# Nanobody variants against ribosomal protein bL17

The target is bL17, a protein of the large ribosomal subunit, from Synechococcus sp. The site combines a strand edge with neighboring helices and offers both hydrophobic and charged side chains.

Target sequence: MRHRRRTPHLNKPADQRKALMRALTTALLREGRITTTKARAKAIRATTEKMITLAKDGSLAARRQALAYIYDKELVRSLFEQAPERYRDRPGGYTRILRTVRRRGDGAEMAVIELV

Starting nanobody: QVQLVETGGGLVQPGGSLRLSCTASGFTLNSYGKRWVRQAPGKGLEWLSGIRAFSSTTTYADSVKGRFTISRDNAKNTLYLQMNSLQPDDTAVYFCAAPGYDFDLGRGSRSGGGYWGQGTQVTVSS

In silico complex, binder last:
């Protein structure tokens, strides 16, 4: 019988998922449009829109919060410089998800997620 | 409608210059990684230059570095390619693209949800 792990030192799915989510969010903001699984695209919508909301806020606290999440520091600087003007008249809904063909190897549902 | 439209191609003599324009409609071009690519007769696609979504940093293929300059005008939703010192082997159809990024492959996507223009012909001949 398997025990569920409760310690942070083992290779837990939650730790792997957090790292993946950060990488995907970073890639989306860097590239503007990425292809990944539908489940991943849906999952990073909230974090991506949160990063854009932080950039529109523009406070020191917002910047530090974004820097703690996004590994690419130059991306954060560019995001905070550009998002307030780009999304000035848009209160939310900064991403769009489009379906695409299934992945060949495992048949996973794939999607494109893009910045509006 | 989502659309990328290239203009500015034509016939030019060797050593000449052209400026290509690519105007996007139906989406904000600055929100995407964007690039110029070309296809010479009978050849595959060659990436030339690009700009990332939230960056002013530009990149160039070695074959065009120093001769070509990518730029953009966000107010006009337009991407430019200034091409100087053109040579006959620059003859190609030039495409503007916002092709996206395949996370699993770690590179730009060639299919599935990218935006591409129809292309503009550039011919360098005496």
């Amino acid at each position: 019988m398997r025990h569920r792990r409760r310690t942070p030192h083992l290779n837990k799915p939650a730790d792997q998922r957090k790292a993946l989510m950060r990488a995907l969010t970073t890639a989306l903001l860097r590239e503007g449009r990425i292809t990944t699984t539908k489940a991943r695209a849906k999952a990073i919508r909230a974090t991506t829109e949160k990063m854009i909301t932080l950039a529109k806020d523009g406070s020191l606290a917002a910047r530090r919060q974004a820097l703690a999440y996004i590994y690419d520091k130059e991306l954060v600087r560019s995001l905070f410089e550009q998002a307030p003007e780009r999304y000035r008249d848009r209160p939310g809904g900064y991403t769009r998800i489009l379906r695409t063909v299934r992945r060949r190897g495992d048949g996973a549902e794939m999607a494109v997620i893009e910045l509006v | 409608q989502v659309q990328l439209v290239e203009t500015g191609g034509g016939l030019v003599q060797p050593g000449g210059s052209l400026r290509l324009s690519c105007t996007a409609s139906g989406f904000t071009l600055n929100s995407y990684g964007k690039r110029w690519v070309r296809q010479a007769p009978g050849k595959g696609l060659e990436w030339l230059s690009g700009i990332r979504a939230f960056s002013s940093t530009t990149t160039y293929a070695d074959s065009v570095k120093g001769r070509f300059t990518i730029s953009r005008d966000n107010a006009k939703n337009t991407l430019y390619l200034q091409m100087n010192s053109l040579q006959p082997d620059d003859t190609a159809v030039y495409f503007c693209a916002a092709p996206g990024y395949d996370f699993d492959l770690g590179r730009g996507s060639r299919s599935g949800g990218g935006y591409w223009g129809q292309g503009t012909q550039v011919t360098v001949s005496s």

All structures here are modeled, and every statement about binding is a prediction drawn from them, not a measurement. Residues are numbered sequentially along each chain, without an antibody scheme. Replacements are always in the nanobody, and each variant is compared with its parent, the best design so far.

## 1. F54M + D102Y

F54 in CDR2 lies against target L29, L79, Q82, R86 and L115, while D102 in CDR3 grazes target T35. The variant is predicted to bind worse. It has no reliable pose, so blaming the lost ring is only a guess.

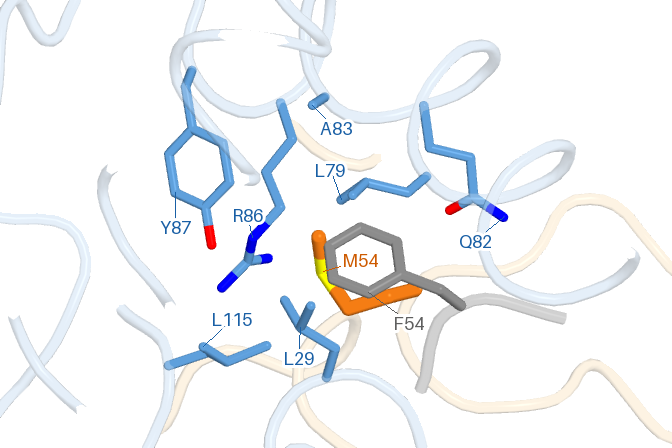
F54M near target L29, L79, Q82, R86 and L115, with the old side chain gray, the new one orange and target residues blue. Throughout, dashed lines are the polar contacts of just the one model drawn; the description keeps to bonds found in a majority of the models.

## 2. G113I + G114A

In CDR3, the G113 backbone hydrogen-bonds to target R33, which G114 only brushes. Predicted affinity decreases. The model cannot place this variant with confidence; the loop may need glycine's flexibility at one or both positions.

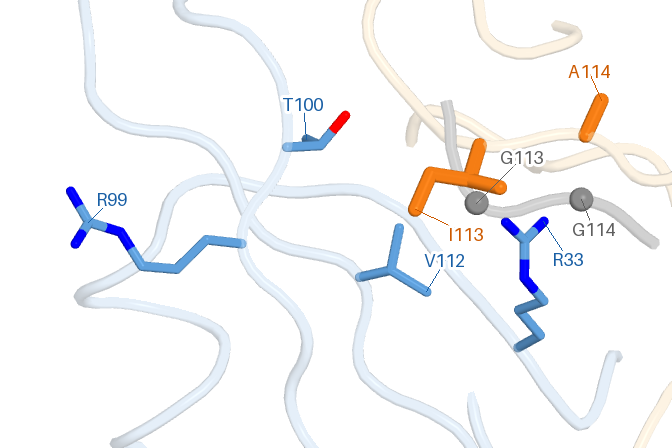
G113I + G114A beside target R33, R99, T100 and V112.

## 3. G100D + G113R

Both CDR3 glycines meet target R33, G100 lightly and G113 through its backbone. Predicted affinity is about unchanged, and the parent stays. D100 forms a salt bridge with target R33, and R113 hydrogen-bonds to target T100. These bonds may only repay the cost of stripping water from the new charges.

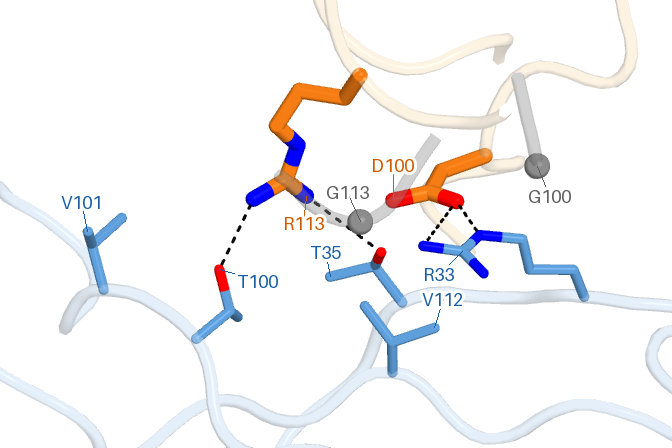
G100D + G113R with target R33, T35 and T100.

## 4. D104E

D104 in CDR3 forms salt bridges with target R40 and R103. With glutamate, the nanobody is predicted to bind more tightly and becomes the parent. E104 keeps both bridges and adds packing and a hydrogen bond with target T36, while binder D102 settles against target T35. The extra methylene probably gives the carboxylate a more useful reach.

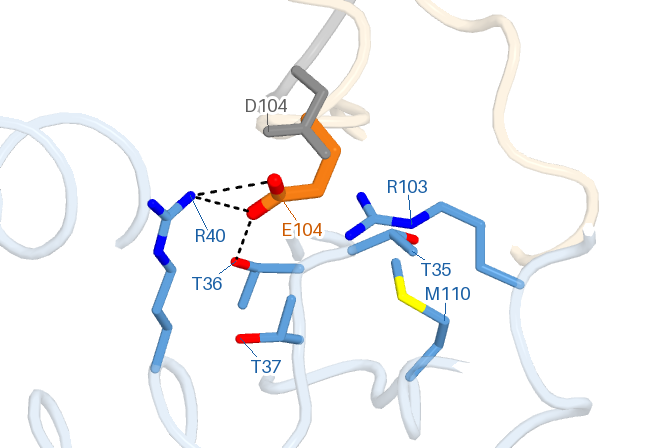
D104E among target T36, R40 and R103.

## 5. S55R + F103L

S55 in CDR2 skims target S78 and Q82. F103 in CDR3 rests on target L20, A23, L24 and A27, its backbone paired with target T35. This variant is predicted to bind far worse, and no dependable pose emerges. Leucine may cover that hydrophobic helix face less fully than a ring, though the arginine could share the blame.

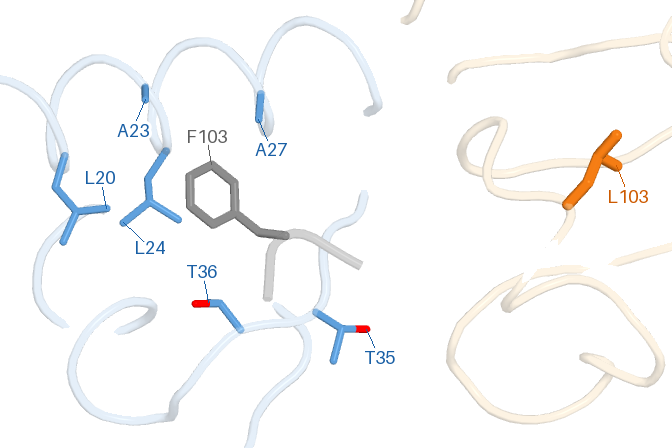
F103L, laid onto the parent's pose, by target L20, A23, L24 and A27.

## 6. S31N

S31 in CDR1 hydrogen-bonds to the backbone of target V116. The replacement is predicted to be harmless but no improvement, so it is not kept. N31 instead lies against target R86 and hydrogen-bonds to it, apparently an even trade.

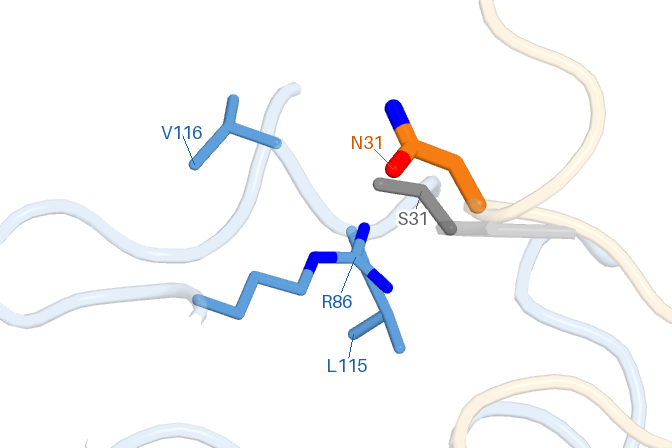
S31N near target R86, L115 and V116.

## 7. F54A

The F54 ring nestles among target L29, L79, Q82, A83, R86 and L115. Predicted affinity decreases sharply. There is no trustworthy pose to inspect, but this single replacement shows that the side chain matters, presumably because a methyl group cannot fill the ring's space.

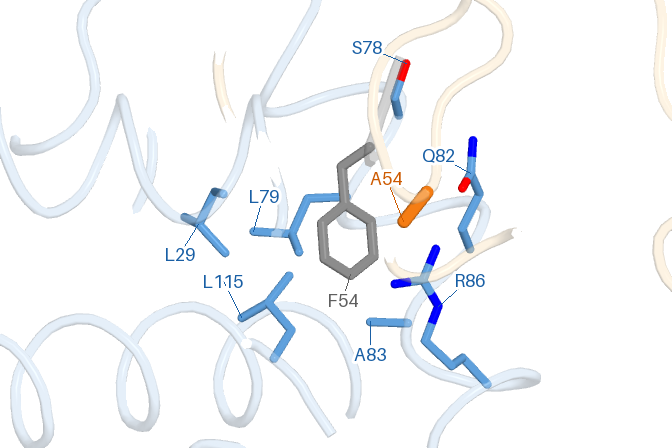
F54A, superposed on the parent's pose, amid target L29, L79, Q82, R86 and L115.

## 8. F103Y

F103 covers the helix face formed by target L20, A23, L24 and A27. Adding a hydroxyl is predicted to be harmful and leaves the pose uncertain. Leucine and alanine side chains offer no hydrogen-bond partner, so burying a polar group there is probably costly.

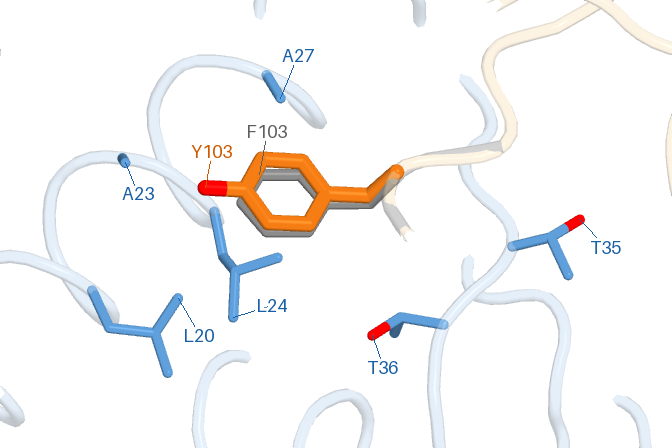
F103Y against target L20, A23, L24 and A27.

## 9. G114A

G114 makes only glancing contact with target R33. By the model, the alanine variant is less likely to bind. A114 touches that arginine just as lightly, so contacts do not explain the result. A backbone preference for glycine might, and could also have contributed in variant 2.

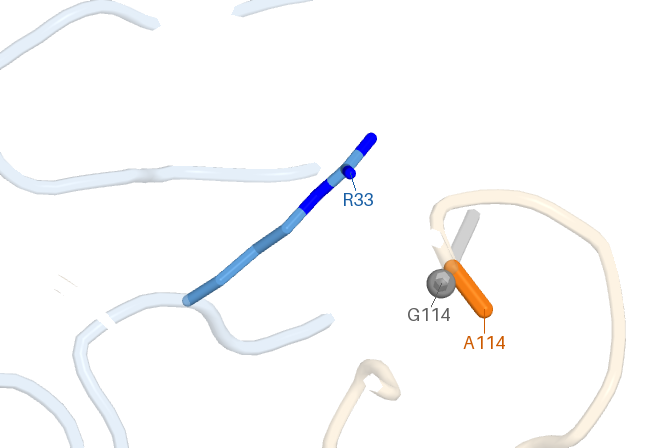
G114A next to target R33.

## 10. R35N + S56P

R35 in CDR1 forms a salt bridge with target E31. S56 in CDR2 hydrogen-bonds to target E74 and has a backbone hydrogen bond with target S78. The variant is predicted to bind more weakly. N35 has no lasting target contact and P56 merely grazes target S78, so either set of lost polar bonds could be responsible.

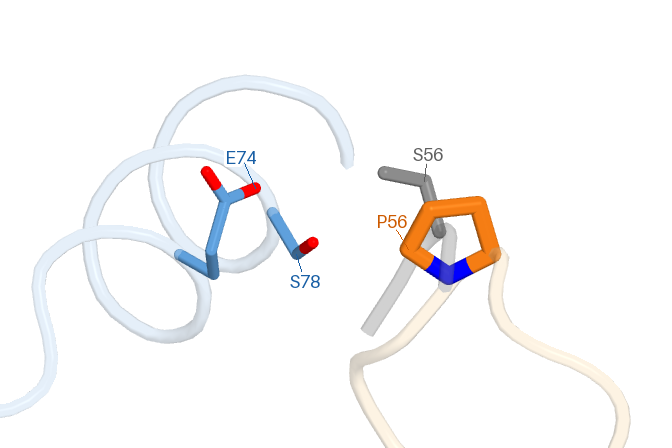
S56P beside target E74 and S78.

## 11. R52Y + P99G

R52 in CDR2 presses against target R30, bringing two positive charges together, while P99 in CDR3 has no stable target contact. Predicted affinity increases, and both replacements pass into the new parent. Y52 lies against target R30, D72 and L75 and hydrogen-bonds to the first two. G99 makes no steady contact, and binder Y32 and F54 lose some of theirs. Relief of charge repulsion is a plausible reason, though a freer CDR3 may contribute.

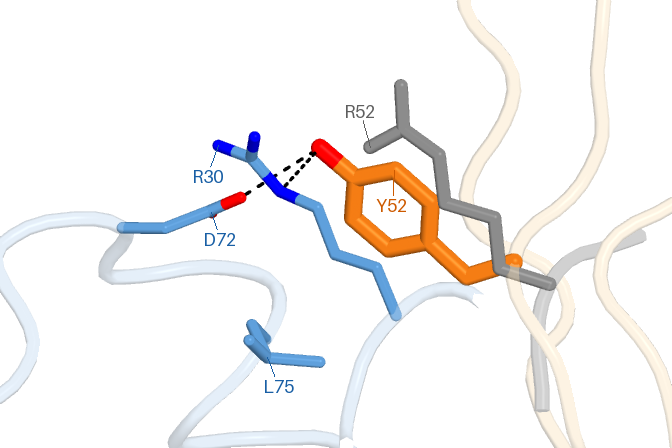
R52Y with target R30, D72 and L75.

## 12. S31N + G108Y

In this parent, S31 just brushes target E31 and G32, and G108 in CDR3 has no consistent target partner. The pair is predicted to be helpful and is carried forward. N31 packs and hydrogen-bonds with target R86, Y108 does likewise with target E31, and binder N30 gains a hydrogen bond to target Q82, although Y52 loses its own. The earlier neutral result for S31N points toward the tyrosine, but that was in a different parent.

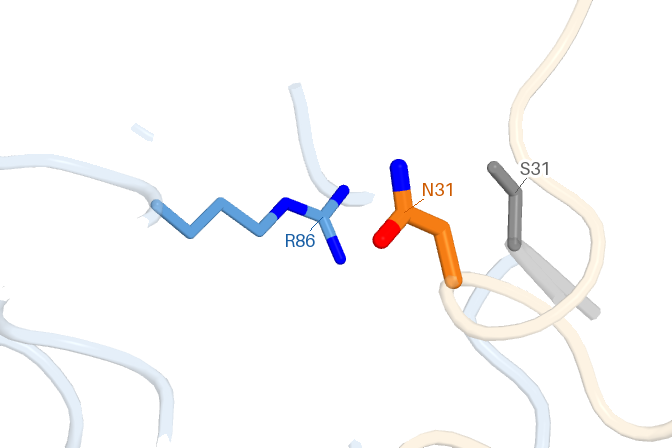
S31N beside target R86.

## 13. E104D + G113M

E104 bridges target R40 and R103 and lies along T36, T37 and R40; the binder's G113 backbone bonds to target R33. The combination is predicted to bind worse. D104 retains the polar bonds but loses the packing, while M113 keeps the backbone bond and reaches target T100 and V112. Given variant 4, the shorter acid is the likelier cause.

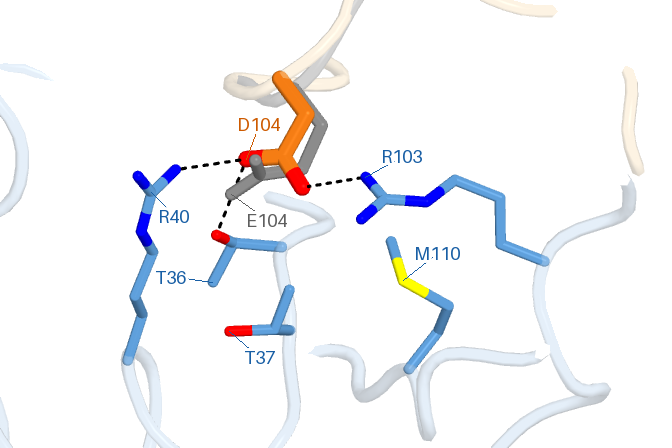
E104D among target T36, T37, R40 and R103.

## 14. N31Q + E104H

N31 hydrogen-bonds to target R86, and E104 pairs with target R40 and R103. Here the model makes binding far less likely. Q31 stays against its arginine but loses the hydrogen bond. H104 hydrogen-bonds to both of its arginines without forming salt bridges. The missing negative charge probably matters most, although neither replacement is tested alone.

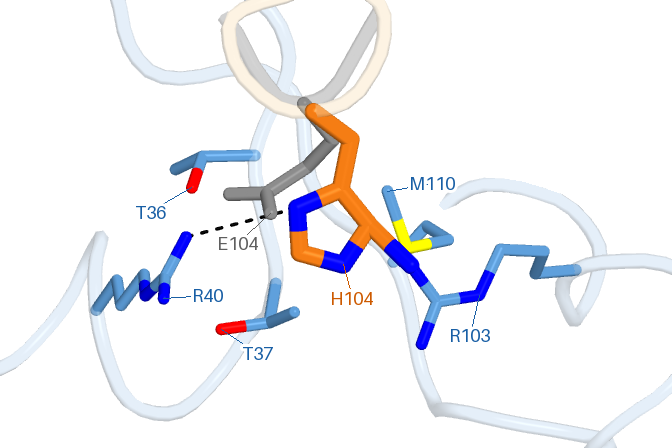
E104H near target T37, R40, R103 and M110.

## 15. Y32K + F54S

Y32 in CDR1 leans on target G32 and R33, and F54 contacts target S78, L79, Q82, R86 and L115. Removing both rings is predicted to be harmful. K32 retains only target R33, a like charge, and S54 only target Q82. Lost packing at position 54 would fit variant 7, and the lysine may add repulsion.

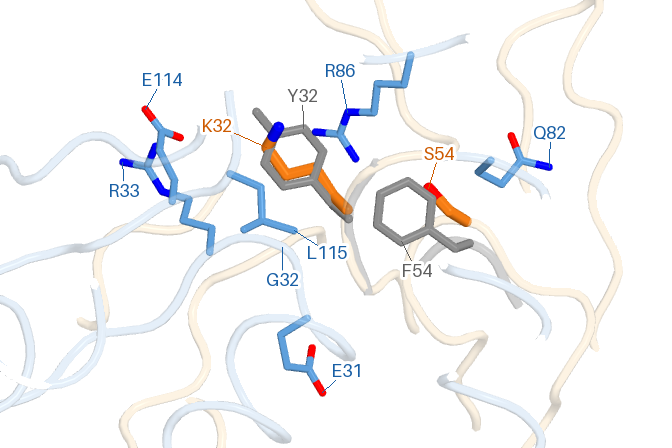
Y32K + F54S with target G32, R33, Q82, R86 and L115.

## 16. S55R + G99E

S55 lightly touches target S78 and Q82, as G99 does target E31 and R33. Predicted affinity decreases. R55 gains a salt bridge with target D72 but also lies against the positive target R30. E99 finds no steady partner, and CDR1 loses contacts, which may outweigh the new bridge.

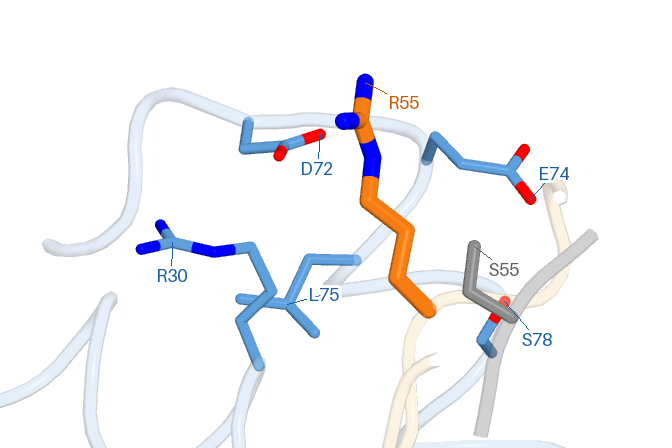
S55R by target R30, D72 and E74.

## 17. Y101V + D102K

Y101 in CDR3 rests on target E31 and I34 and pairs its backbone with target T35, which binder D102 also contacts. The variant is predicted to bind much more weakly. V101 hardly reaches the strand, and K102 has no persistent contact. The loop seems to lose part of its grip on the strand edge, through either replacement or both.

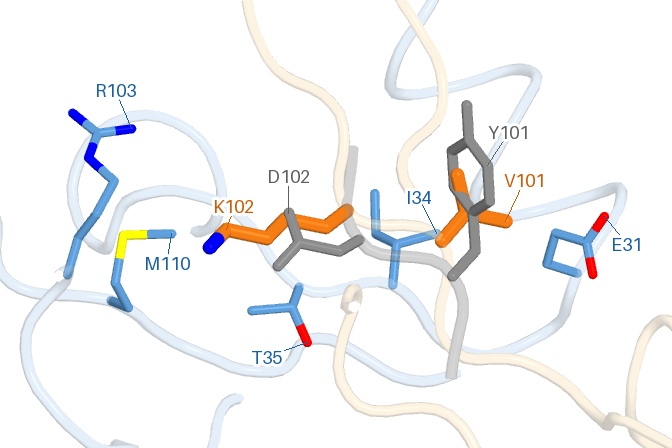
Y101V + D102K alongside target E31, I34, T35 and R103.

## 18. Y32H

Y32 spans target G32 and R33. With histidine, the nanobody is predicted to bind worse. H32 contacts only target R33, and binder N30 loses its hydrogen bond to target Q82, suggesting that the larger ring helps seat CDR1.

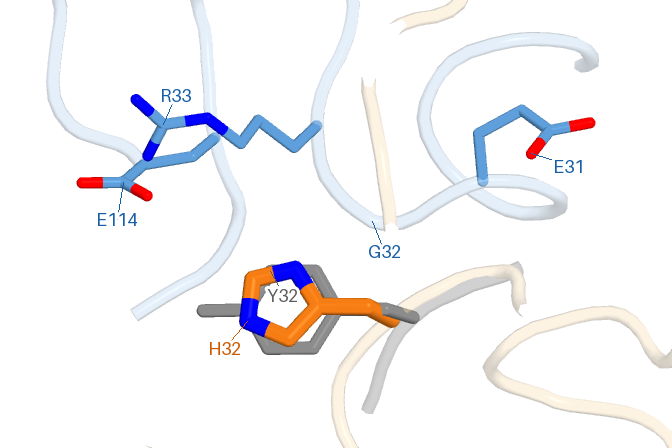
Y32H near target G32, R33 and E114.

## The resulting design

The best design is variant 12, which carries S31N + R52Y + P99G + D104E + G108Y. It is predicted to bind far better than the start, and its interface is modeled with confidence.

Final nanobody: QVQLVETGGGLVQPGGSLRLSCTASGFTLNNYGKRWVRQAPGKGLEWLSGIYAFSSTTTYADSVKGRFTISRDNAKNTLYLQMNSLQPDDTAVYFCAAGGYDFELGRYSRSGGGYWGQGTQVTVSS

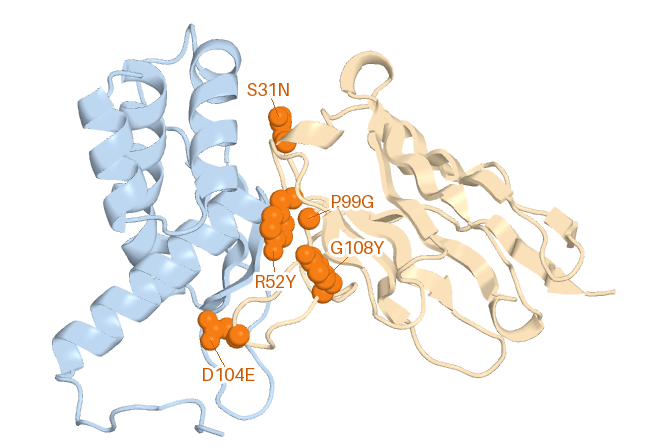
The final complex, with the target pale blue, the nanobody pale orange and side chains that differ from the start as orange spheres.

## What this target wants

The predictions favor phenylalanine at binder positions 54 and 103, one near target L79 and L115, the other on the hydrophobic face from target L20 to A27. They also favor glutamate at 104, which pairs with target R40 and R103 while packing along T36. Backbone hydrogen bonds to target R30, E31, R33 and T35 support these anchors.

Single replacements argue for keeping binder Y32 and G114. The case for binder Y52, Y101 and Y108 is less direct, because it comes from paired changes.

By the model, it is best to avoid shrinking the aromatic anchors, adding a hydroxyl at 103, shortening or neutralizing the acid at 104, and probably placing a positive charge against target R30. An added salt bridge does not by itself ensure higher predicted affinity.